# Designing a minibinder against a MaoC family dehydratase

The target is a MaoC family dehydratase from a Dehalococcoidia bacterium.

Target sequence: MLPAPGEELNLGRWVVDDEFVQEYLGAVEDSSPIYREVDAVPPLALAARALGALLEELSLPPGAIHGAQELDCRRMVRHGEEVSCIARPSRPMRRGDWQFVTFDFTLYGANDEPVVSGKSTVLIPG

Starting binder: QNFKLVLESLIPLDITKEMSREERRAAELEHTAEFAEVVREAVKNDPSLASPLLGGGAVRRNQ

Here is the predicted structure of the unmutated complex.
Amino acid sequence: MLPAPGEELNLGRWVVDDEFVQEYLGAVEDSSPIYREVDAVPPLALAARALGALLEELSLPPGAIHGAQELDCRRMVRHGEEVSCIARPSRPMRRGDWQFVTFDFTLYGANDEPVVSGKSTVLIPG
Amino acid sequence: QNFKLVLESLIPLDITKEMSREERRAAELEHTAEFAEVVREAVKNDPSLASPLLGGGAVRRNQ
């Protein structure tokens, strides 16, 4: 169900192209022209992809909630850049009727440099 | 030099392995749209958060 605390999860490698960015911008209804004017991928699009990939690896029970999101962007990822994503879960912490688990993820860009890191906090019933 | 965002939310994660690949993708996009609204609301209360990081069109400069 949940991976062991500290277990490294390889969430894959992705080429981040214009189609990916436009799908994201359409979904969030962001029509800003700046993403067409600069060669940059929105960091929230990357966070969404990382969370999606994580959820595809996990079997979360019903009722799970995305409770918090942290994001630390070291540089902008460019269109066409290939990135890879590694994630690690925390030990679950019980608070009342919920368990809190964080998933620390890091995206690595060209030359295997870390470019974006984040933490997704998930609340799980029970 | 780091651009940091910390937001709290209460967005359901109704994505399961029983769902088809297409259903999961649709649910992931819906979740993304809901989270983007949380971000937009946070930006209204603190405009310094506006940036490509947030999908709102502006790049937040490192102060």
């Amino acid at each position: 169900m949940l991976p062991a605390p500290g277990e490294e999860l390889n969430l894959g490698r992705w080429v981040v192209d214009d189609e990916f960015v436009q799908e994201y911008l359409g979904a969030v209804e962001d029509s800003s022209p700046i993403y067409r004017e600069v060669d940059a991928v929105p960091p929230l699009a990357l966070a969404a992809r990382a969370l999606g990939a994580l959820l595809e690896e996990l079997s979360l029970p019903p009722g799970a909630i995305h409770g918090a999101q942290e994001l630390d962007c070291r540089r902008m990822v460019r269109h066409g850049e290939e990135v890879s994503c590694i994630a690690r879960p925390s030990r679950p912490m019980r608070r009342g009727d919920w368990q809190f688990v964080t998933f620390d993820f890091t995206l690595y860009g060209a030359n295997d440099e870390p470019v974006v890191s984040g933490k997704s906090t998930v609340l799980i019933p029970g | 030099q780091n651009f940091k965002l910390v937001l709290e939310s209460l967005i359901p994660l109704d994505i399961t392995k029983e769902m088809s690949r297409e259903e999961r993708r649709a649910a992931e996009l819906e979740h993304t749209a809901e989270f983007a609204e949380v971000v937009r609301e946070a930006v209204k209360n603190d405009p310094s958060l506006a940036s490509p990081l947030l999908g709102g069109g502006a790049v937040r400069r490192n102060q």

Every structure and outcome here comes from computation, not from measurement.

## What happens when the binder has isoleucine in place of Leu13 and histidine in place of Glu28?

Predicted binding is stronger, and both swaps are kept. Ile13 retains leucine's contacts with target Ala64, Ile65, His66 and Val122 and also reaches Leu55 and Leu60, filling out a largely hydrophobic patch. Binder Glu28 lies near the target's negatively charged Glu56; histidine removes that likely repulsion and hydrogen-bonds to the backbone of target Ala48. Either change could explain the gain.

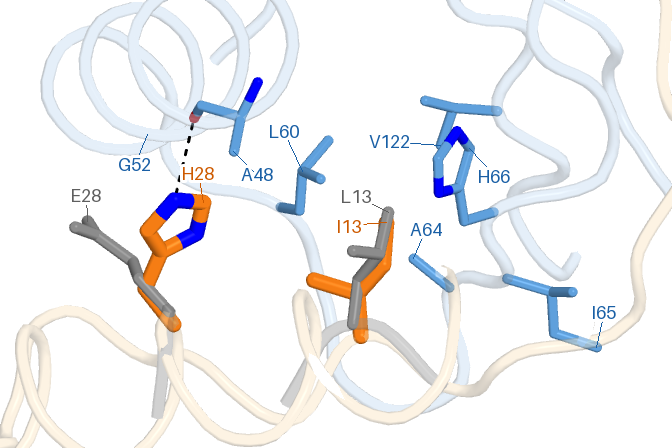
Isoleucine in place of Leu13 and histidine in place of Glu28 (old side chains gray, new ones orange), with target residues including Ala48, Gly52, Leu60 and Ile65 in blue. These views use one predicted model apiece and draw its polar contacts as dashes; the text counts only contacts that most of the models share.

## How do methionine in place of Arg24, serine in place of Ala33 and phenylalanine in place of Leu54 fare?

The modelled interaction gets much weaker, and the variant is dropped. No reliable binding arrangement emerges. Methionine cannot make Arg24's salt bridge to target Glu56, and phenylalanine may be too bulky where Leu54 rests on target Leu44. Ala33 has little contact to lose.

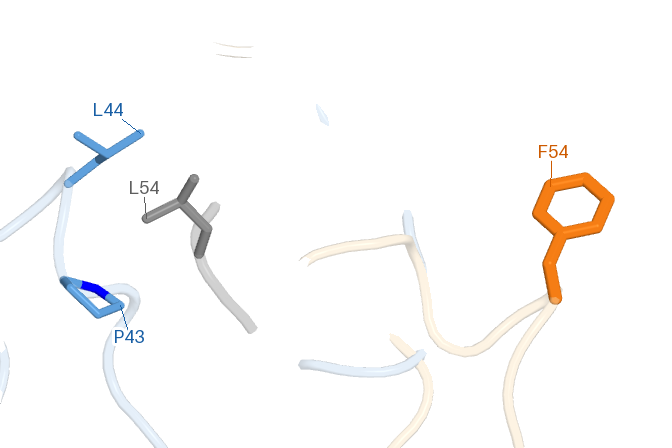
Phenylalanine in place of Leu54, overlaid on the earlier pose beside target Pro43 and Leu44.

## What about serine in place of Val6 and proline in place of Leu53?

This pair is predicted to be very harmful and is discarded. The model cannot place the binder with confidence. Val6 normally lies against target Glu70, and Leu53 against target Ile34 and Met76. Serine favors strands less than valine does, while proline shortens a hydrophobic side chain and constrains the loop, so either may contribute.

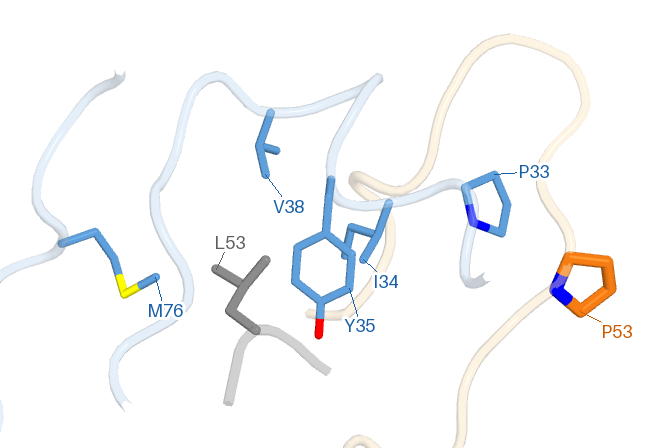
Proline in place of Leu53, overlaid on the earlier pose near target Ile34, Val38 and Met76.

## What comes of tyrosine in place of Leu5 and phenylalanine in place of Arg61?

Predicted binding is weaker, so neither swap stays. Tyr5 preserves the backbone hydrogen bond to target Leu71, and binder position 61 has no consistent contact before or after. The contacts do not explain the loss.

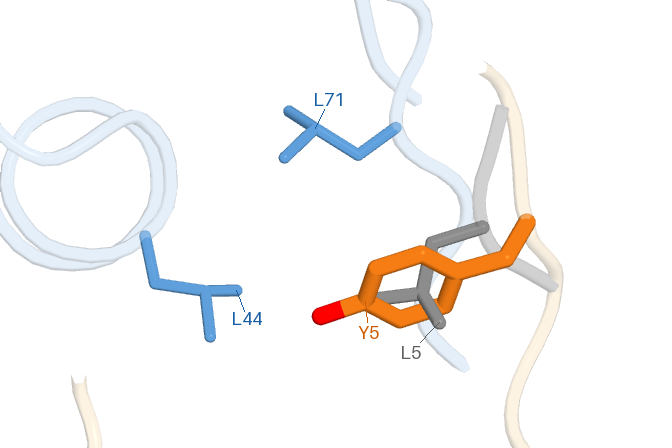
Tyrosine in place of Leu5, with target Leu44 and Leu71.

## How does the binder respond to isoleucine in place of Leu53 and lysine in place of Gly56?

The modelled interaction gets weaker, and the best design so far stands. Ile53 still meets target Met76 but loses Ile34. Lys56 gives up glycine's backbone hydrogen bonds to target Tyr24 and Asp30, and binder Leu54 comes away from target Leu44. The loop may depend on a backbone shape that glycine adopts more easily.

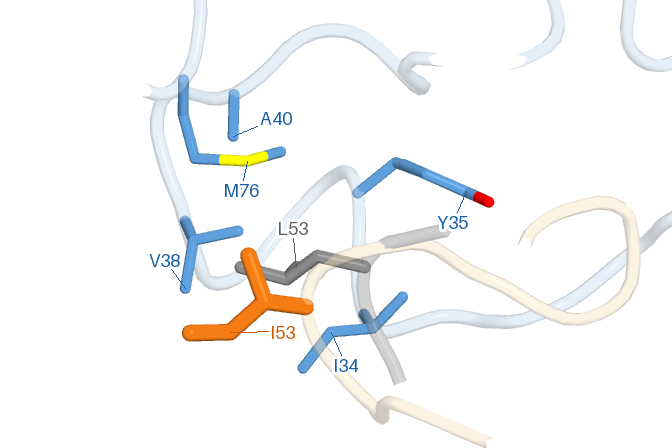
Isoleucine in place of Leu53, near target Ile34, Val38 and Met76.

## What do proline in place of Ser9 and asparagine in place of Thr32 do?

Together they are predicted to be helpful, giving a new best design so far. Pro9 trades serine's hydrogen bonds with target His66 and Gly67 for packing against His66 and Ala68, and binder Leu10 gains a backbone bond to target His66. Proline may stiffen this loop in a useful shape.

Asn32 only grazes target Tyr24 and Ala48, where threonine packs closely. Binder His28 meanwhile leaves target Ala48 to touch Leu55 and hydrogen-bond to Glu56. The two swaps' contributions cannot be separated.

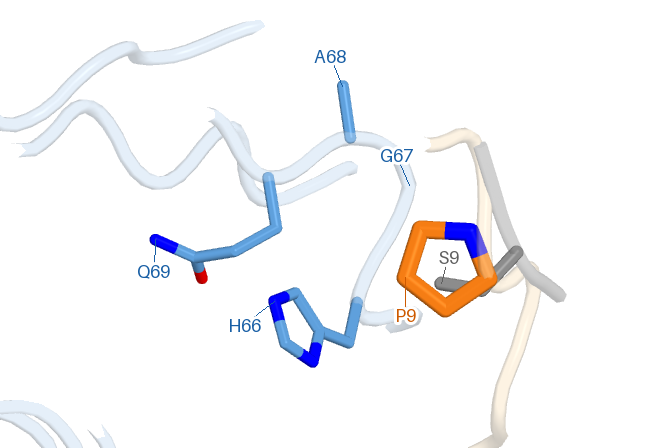
Proline in place of Ser9, beside target His66, Gly67, Ala68 and Gln69.

## What is the effect of tyrosine in place of Arg25, serine in place of Ala33 and glutamine in place of Leu53?

Predicted binding is far weaker, and the swaps are dropped. The binder shifts, leaving none of the new side chains in lasting contact. Arg25's salt bridge to target Glu23 disappears, as does Leu53's packing on target Ile34, Val38 and Met76, a nonpolar patch that probably suits glutamine poorly.

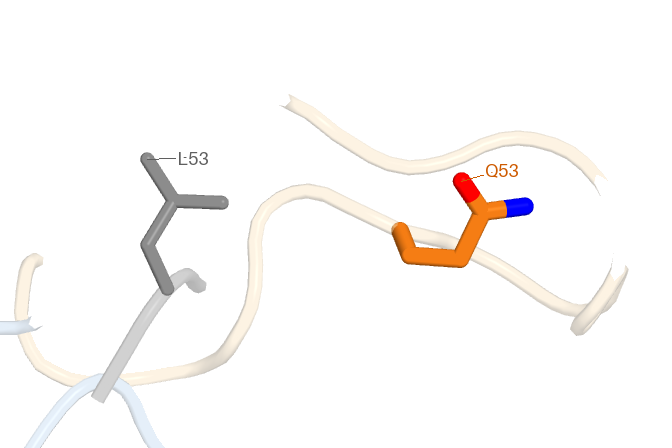
Glutamine in place of Leu53, with the earlier binder overlaid on the variant's pose and no target residue near enough to draw.

## What follows from glycine in place of Ala33 and aspartate in place of Arg40?

The modelled interaction gets much weaker, so both are set aside. No dependable pose is found. Aspartate cannot reproduce Arg40's hydrogen bond to the backbone of target Val28, and it brings negative charge toward an acidic region. Glycine may also loosen the binder's helix.

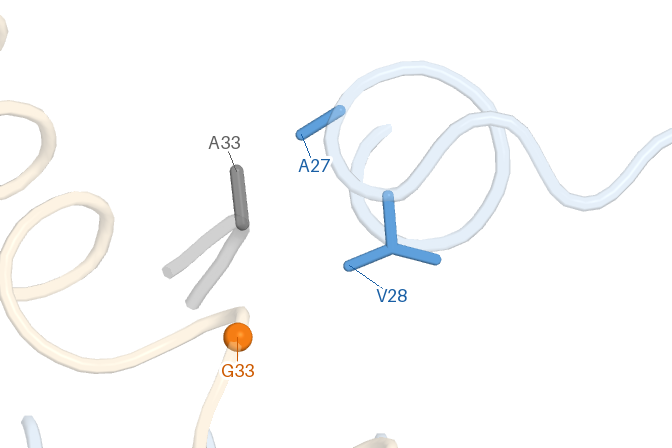
Glycine in place of Ala33, overlaid on the earlier pose by target Ala27 and Val28.

## How do methionine in place of Leu7, valine in place of Leu10 and phenylalanine in place of Leu54 work out?

The combination is predicted to be very harmful and goes no further. The binder sits differently, losing these positions' backbone bonds to target Gln69, His66 and Leu44, respectively. Side chains can apparently matter even where the backbone makes the contact. Both variants with Phe54 fare badly, but neither isolates it.

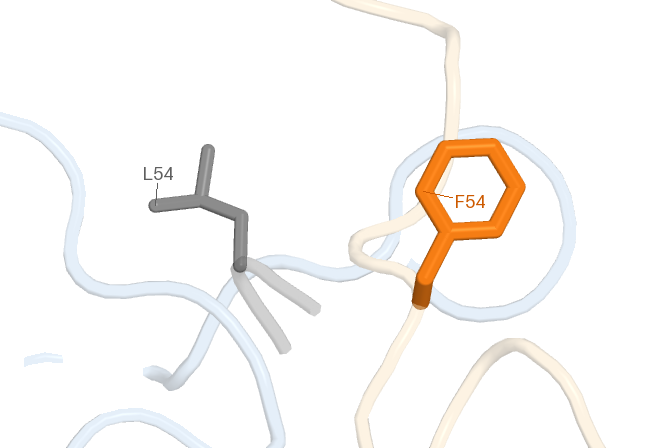
Phenylalanine in place of Leu54, with the earlier binder overlaid on the variant's pose and no target residue close enough to show.

## What about arginine in place of Leu5, asparagine in place of His31 and isoleucine in place of Gly55?

Predicted binding becomes far weaker, and nothing is carried forward. The binder's placement is uncertain. In the best design so far, Leu5 packs against and bonds to target Leu71, His31 does the same with target His66, and Gly55's backbone bonds to target Tyr35. Disturbing any of these could be responsible.

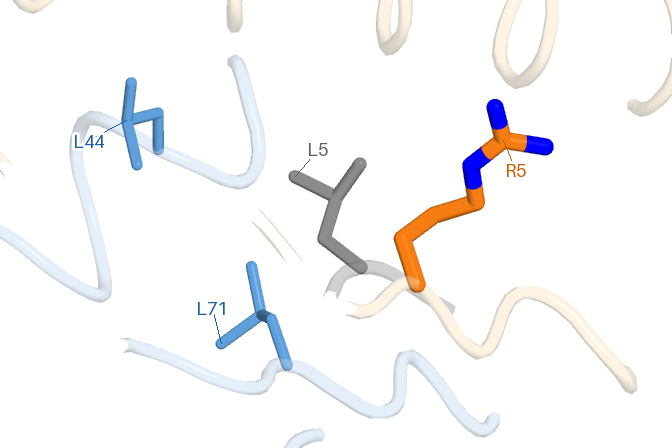
Arginine in place of Leu5, with target Leu44 and Leu71.

## What results from glutamine in place of Phe3, tryptophan in place of Leu10 and lysine in place of Arg25?

The modelled interaction gets much weaker, and the variant is dropped. In an altered pose, Gln3 loses phenylalanine's hold on target Pro43 and Cys73. Trp10 packs on target His66 and Gly67 without the former backbone bond, and Lys25 pairs with target Glu29 instead of Glu23. The new contacts apparently do not make up for the old.

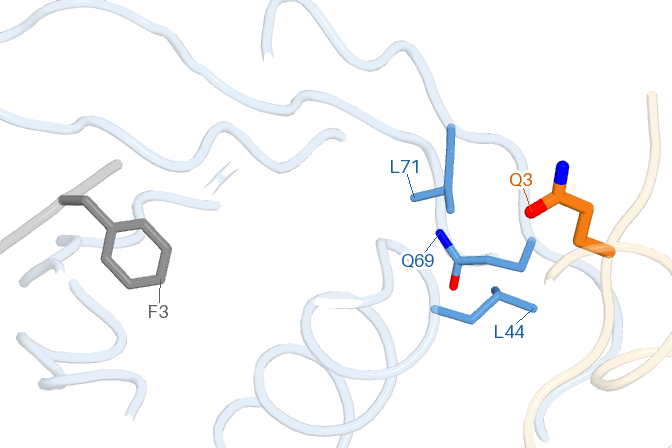
Glutamine in place of Phe3, near target Leu44, Gln69 and Leu71, with the earlier binder overlaid on the variant's pose.

## What happens with valine in place of Leu7, arginine in place of Ala33 and leucine in place of Gly55?

Predicted binding is stronger, making this the best design so far. Val7, well suited to a strand, keeps the backbone bond to target Gln69. Arg33 packs on target Ala27, which alanine only brushes. Leu55 adds hydrophobic contact with target Leu44, while binder Gly56 takes over the bond to target Tyr35.

The gain, which no single swap can claim, comes despite binder Leu54 losing its backbone bond and binder Glu37 approaching target Glu29. It also shows that position 55 need not be glycine.

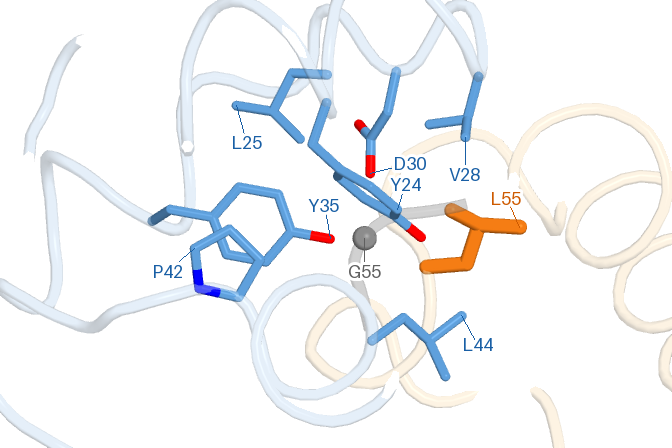
Leucine in place of Gly55, among target residues including Tyr24, Tyr35 and Leu44.

## How do histidine in place of Asn2 and alanine in place of Val6 fare?

They are predicted to be harmless but bring no clear gain, and are not kept. His2 retains contact with target Arg74, adds Cys73 and hydrogen-bonds to Asp72, while the smaller Ala6 hardly reaches target Glu70. These effects may cancel, or both may be minor.

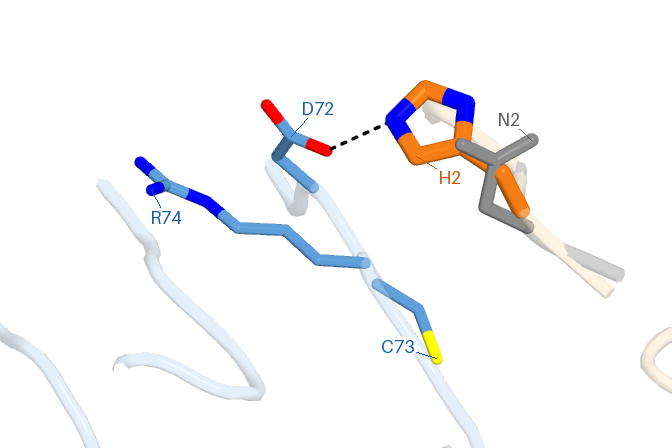
Histidine in place of Asn2, beside target Asp72, Cys73 and Arg74.

## What do alanine in place of Leu10 and leucine in place of Asn32 do?

The pair is predicted to be very harmful and is discarded. Ala10 keeps the backbone bond to target His66. Leu32 packs on target Ala48 instead of Tyr24, and binder Leu29 and Arg33 lose contact with target Ala27. The bulkier residue may unseat the helix, though every variant replacing Leu10 also does badly.

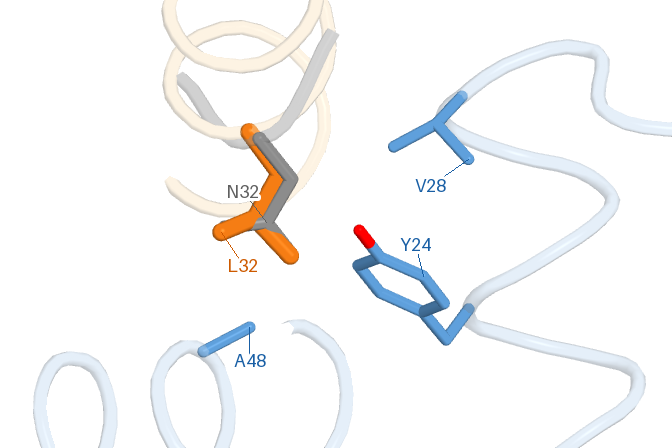
Leucine in place of Asn32, with target Tyr24, Val28 and Ala48.

## What comes of leucine in place of Phe3, glutamine in place of Arg25 and histidine in place of Arg33?

Predicted binding is weaker, so the best design so far stays. Leu3 keeps the backbone bond to target Cys73 but loses the ring's packing on Pro43 and Cys73. Neutral Gln25 forfeits the salt bridge to target Glu23. His33 adds contacts with target Val28 and Glu29, apparently too little to compensate.

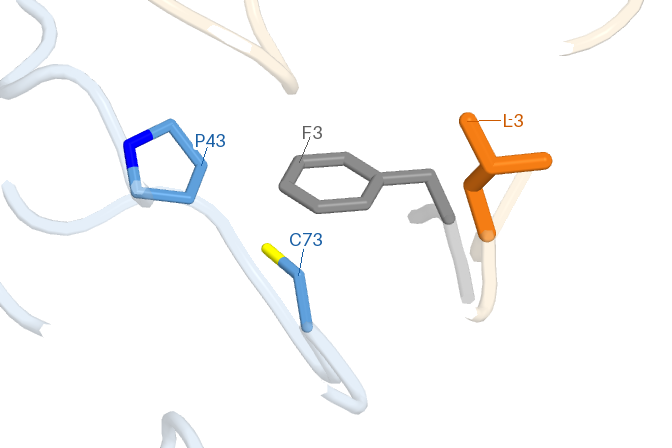
Leucine in place of Phe3, with target Pro43 and Cys73.

## What is the effect of arginine in place of Ile15 and valine in place of Arg60?

The modelled interaction gets weaker, and neither swap is retained. Arg15 reaches further than isoleucine, packing on target Leu55 and forming a salt bridge with Glu56, but binder His28 loses both those partners. Val60 also gives up the salt bridge to target Glu29. A new contact may simply displace an existing one.

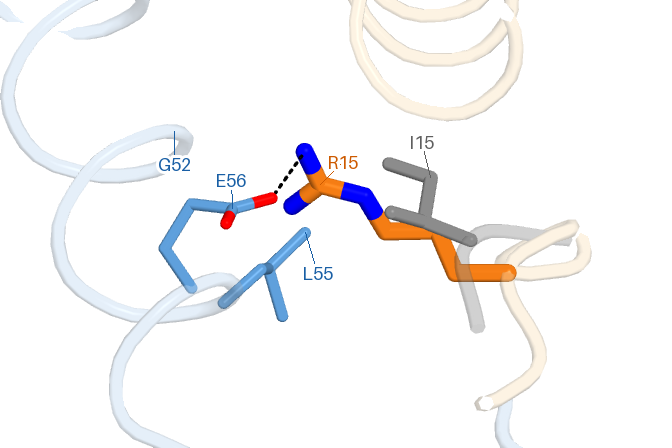
Arginine in place of Ile15, near target Gly52, Leu55 and Glu56.

## How does the binder respond to arginine in place of Leu5 and asparagine in place of His28?

Predicted binding is much weaker, and the variant is set aside. Arg5 loses leucine's packing and backbone bond at target Leu71, and binder Phe3 loses its bond to target Cys73, suggesting that the paired strands peel apart. Asn28 only skims target Gly52, Leu55 and Glu56, without histidine's hydrogen bond. Both swaps may contribute.

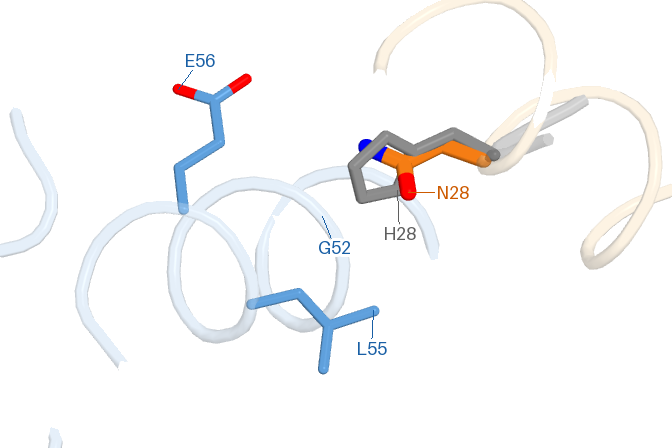
Asparagine in place of His28, with target Gly52, Leu55 and Glu56.

## What about tyrosine in place of Arg25 and glutamine in place of Asn32?

These swaps are predicted to be harmful and are dropped. Tyr25 reduces the salt bridge with target Glu23 to a hydrogen bond. Gln32, like leucine there, contacts target Ala48 instead of Tyr24, and binder Arg33 again leaves target Ala27. This hints that longer side chains at position 32 disturb the helix's fit.

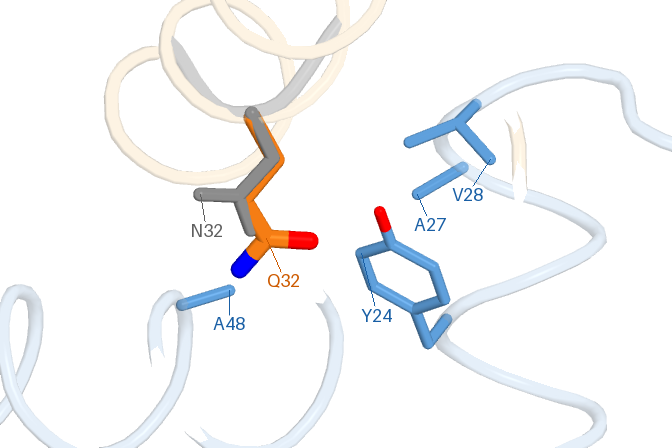
Glutamine in place of Asn32, among target Tyr24, Ala27, Val28 and Ala48.

## Which design comes out best?

The design carrying Val7, Pro9, Ile13, His28, Asn32, Arg33 and Leu55 is the best overall. Its predicted binding is far stronger than the starting binder's, and its interface is modelled with confidence.

Final binder: QNFKLVVEPLIPIDITKEMSREERRAAHLEHNREFAEVVREAVKNDPSLASPLLLGGAVRRNQ

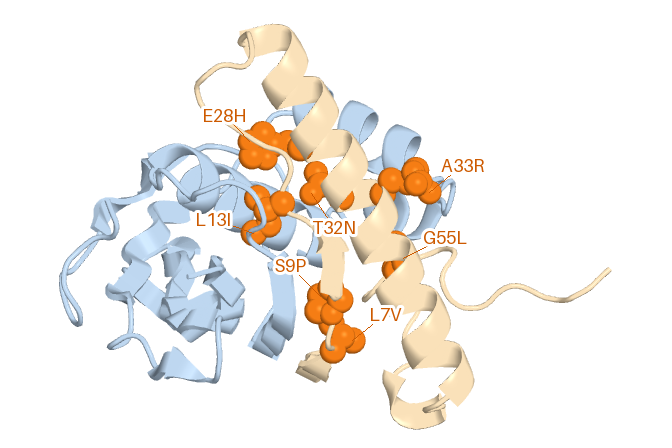
The final complex, with the target pale blue, the binder pale orange and side chains that differ from the start as orange spheres.

## What does this target want from a binder?

Since swaps are always combined, preferences at single positions remain inferences. The predictions favor backbone pairing along the target strand from His66 to Cys73, supported by the binder's aromatic Phe3, aliphatic Leu5, Val7 and Leu10, and rigid Pro9. Binder Ile13 fills the hydrophobic patch around target Leu55, Leu60 and Ile65.

On the binder's helix, they favor His28 beside target Glu56, His31 against target His66 and a compact Asn32 near target Tyr24. Binder arginines at 24, 25 and 60 complement target Glu56, Glu23 and Glu29, while Arg33 and Arg40 engage target Ala27 and Val28. In the following loop, binder leucines at 53 to 55 cover target Ile34, Met76 and Leu44, with Gly56 supplying backbone bonds.

The predictions argue against negative charge near the target's acidic residues, polar replacements for binder Phe3, Leu5 or Leu53, longer side chains at position 32, and new contacts bought by giving up established ones.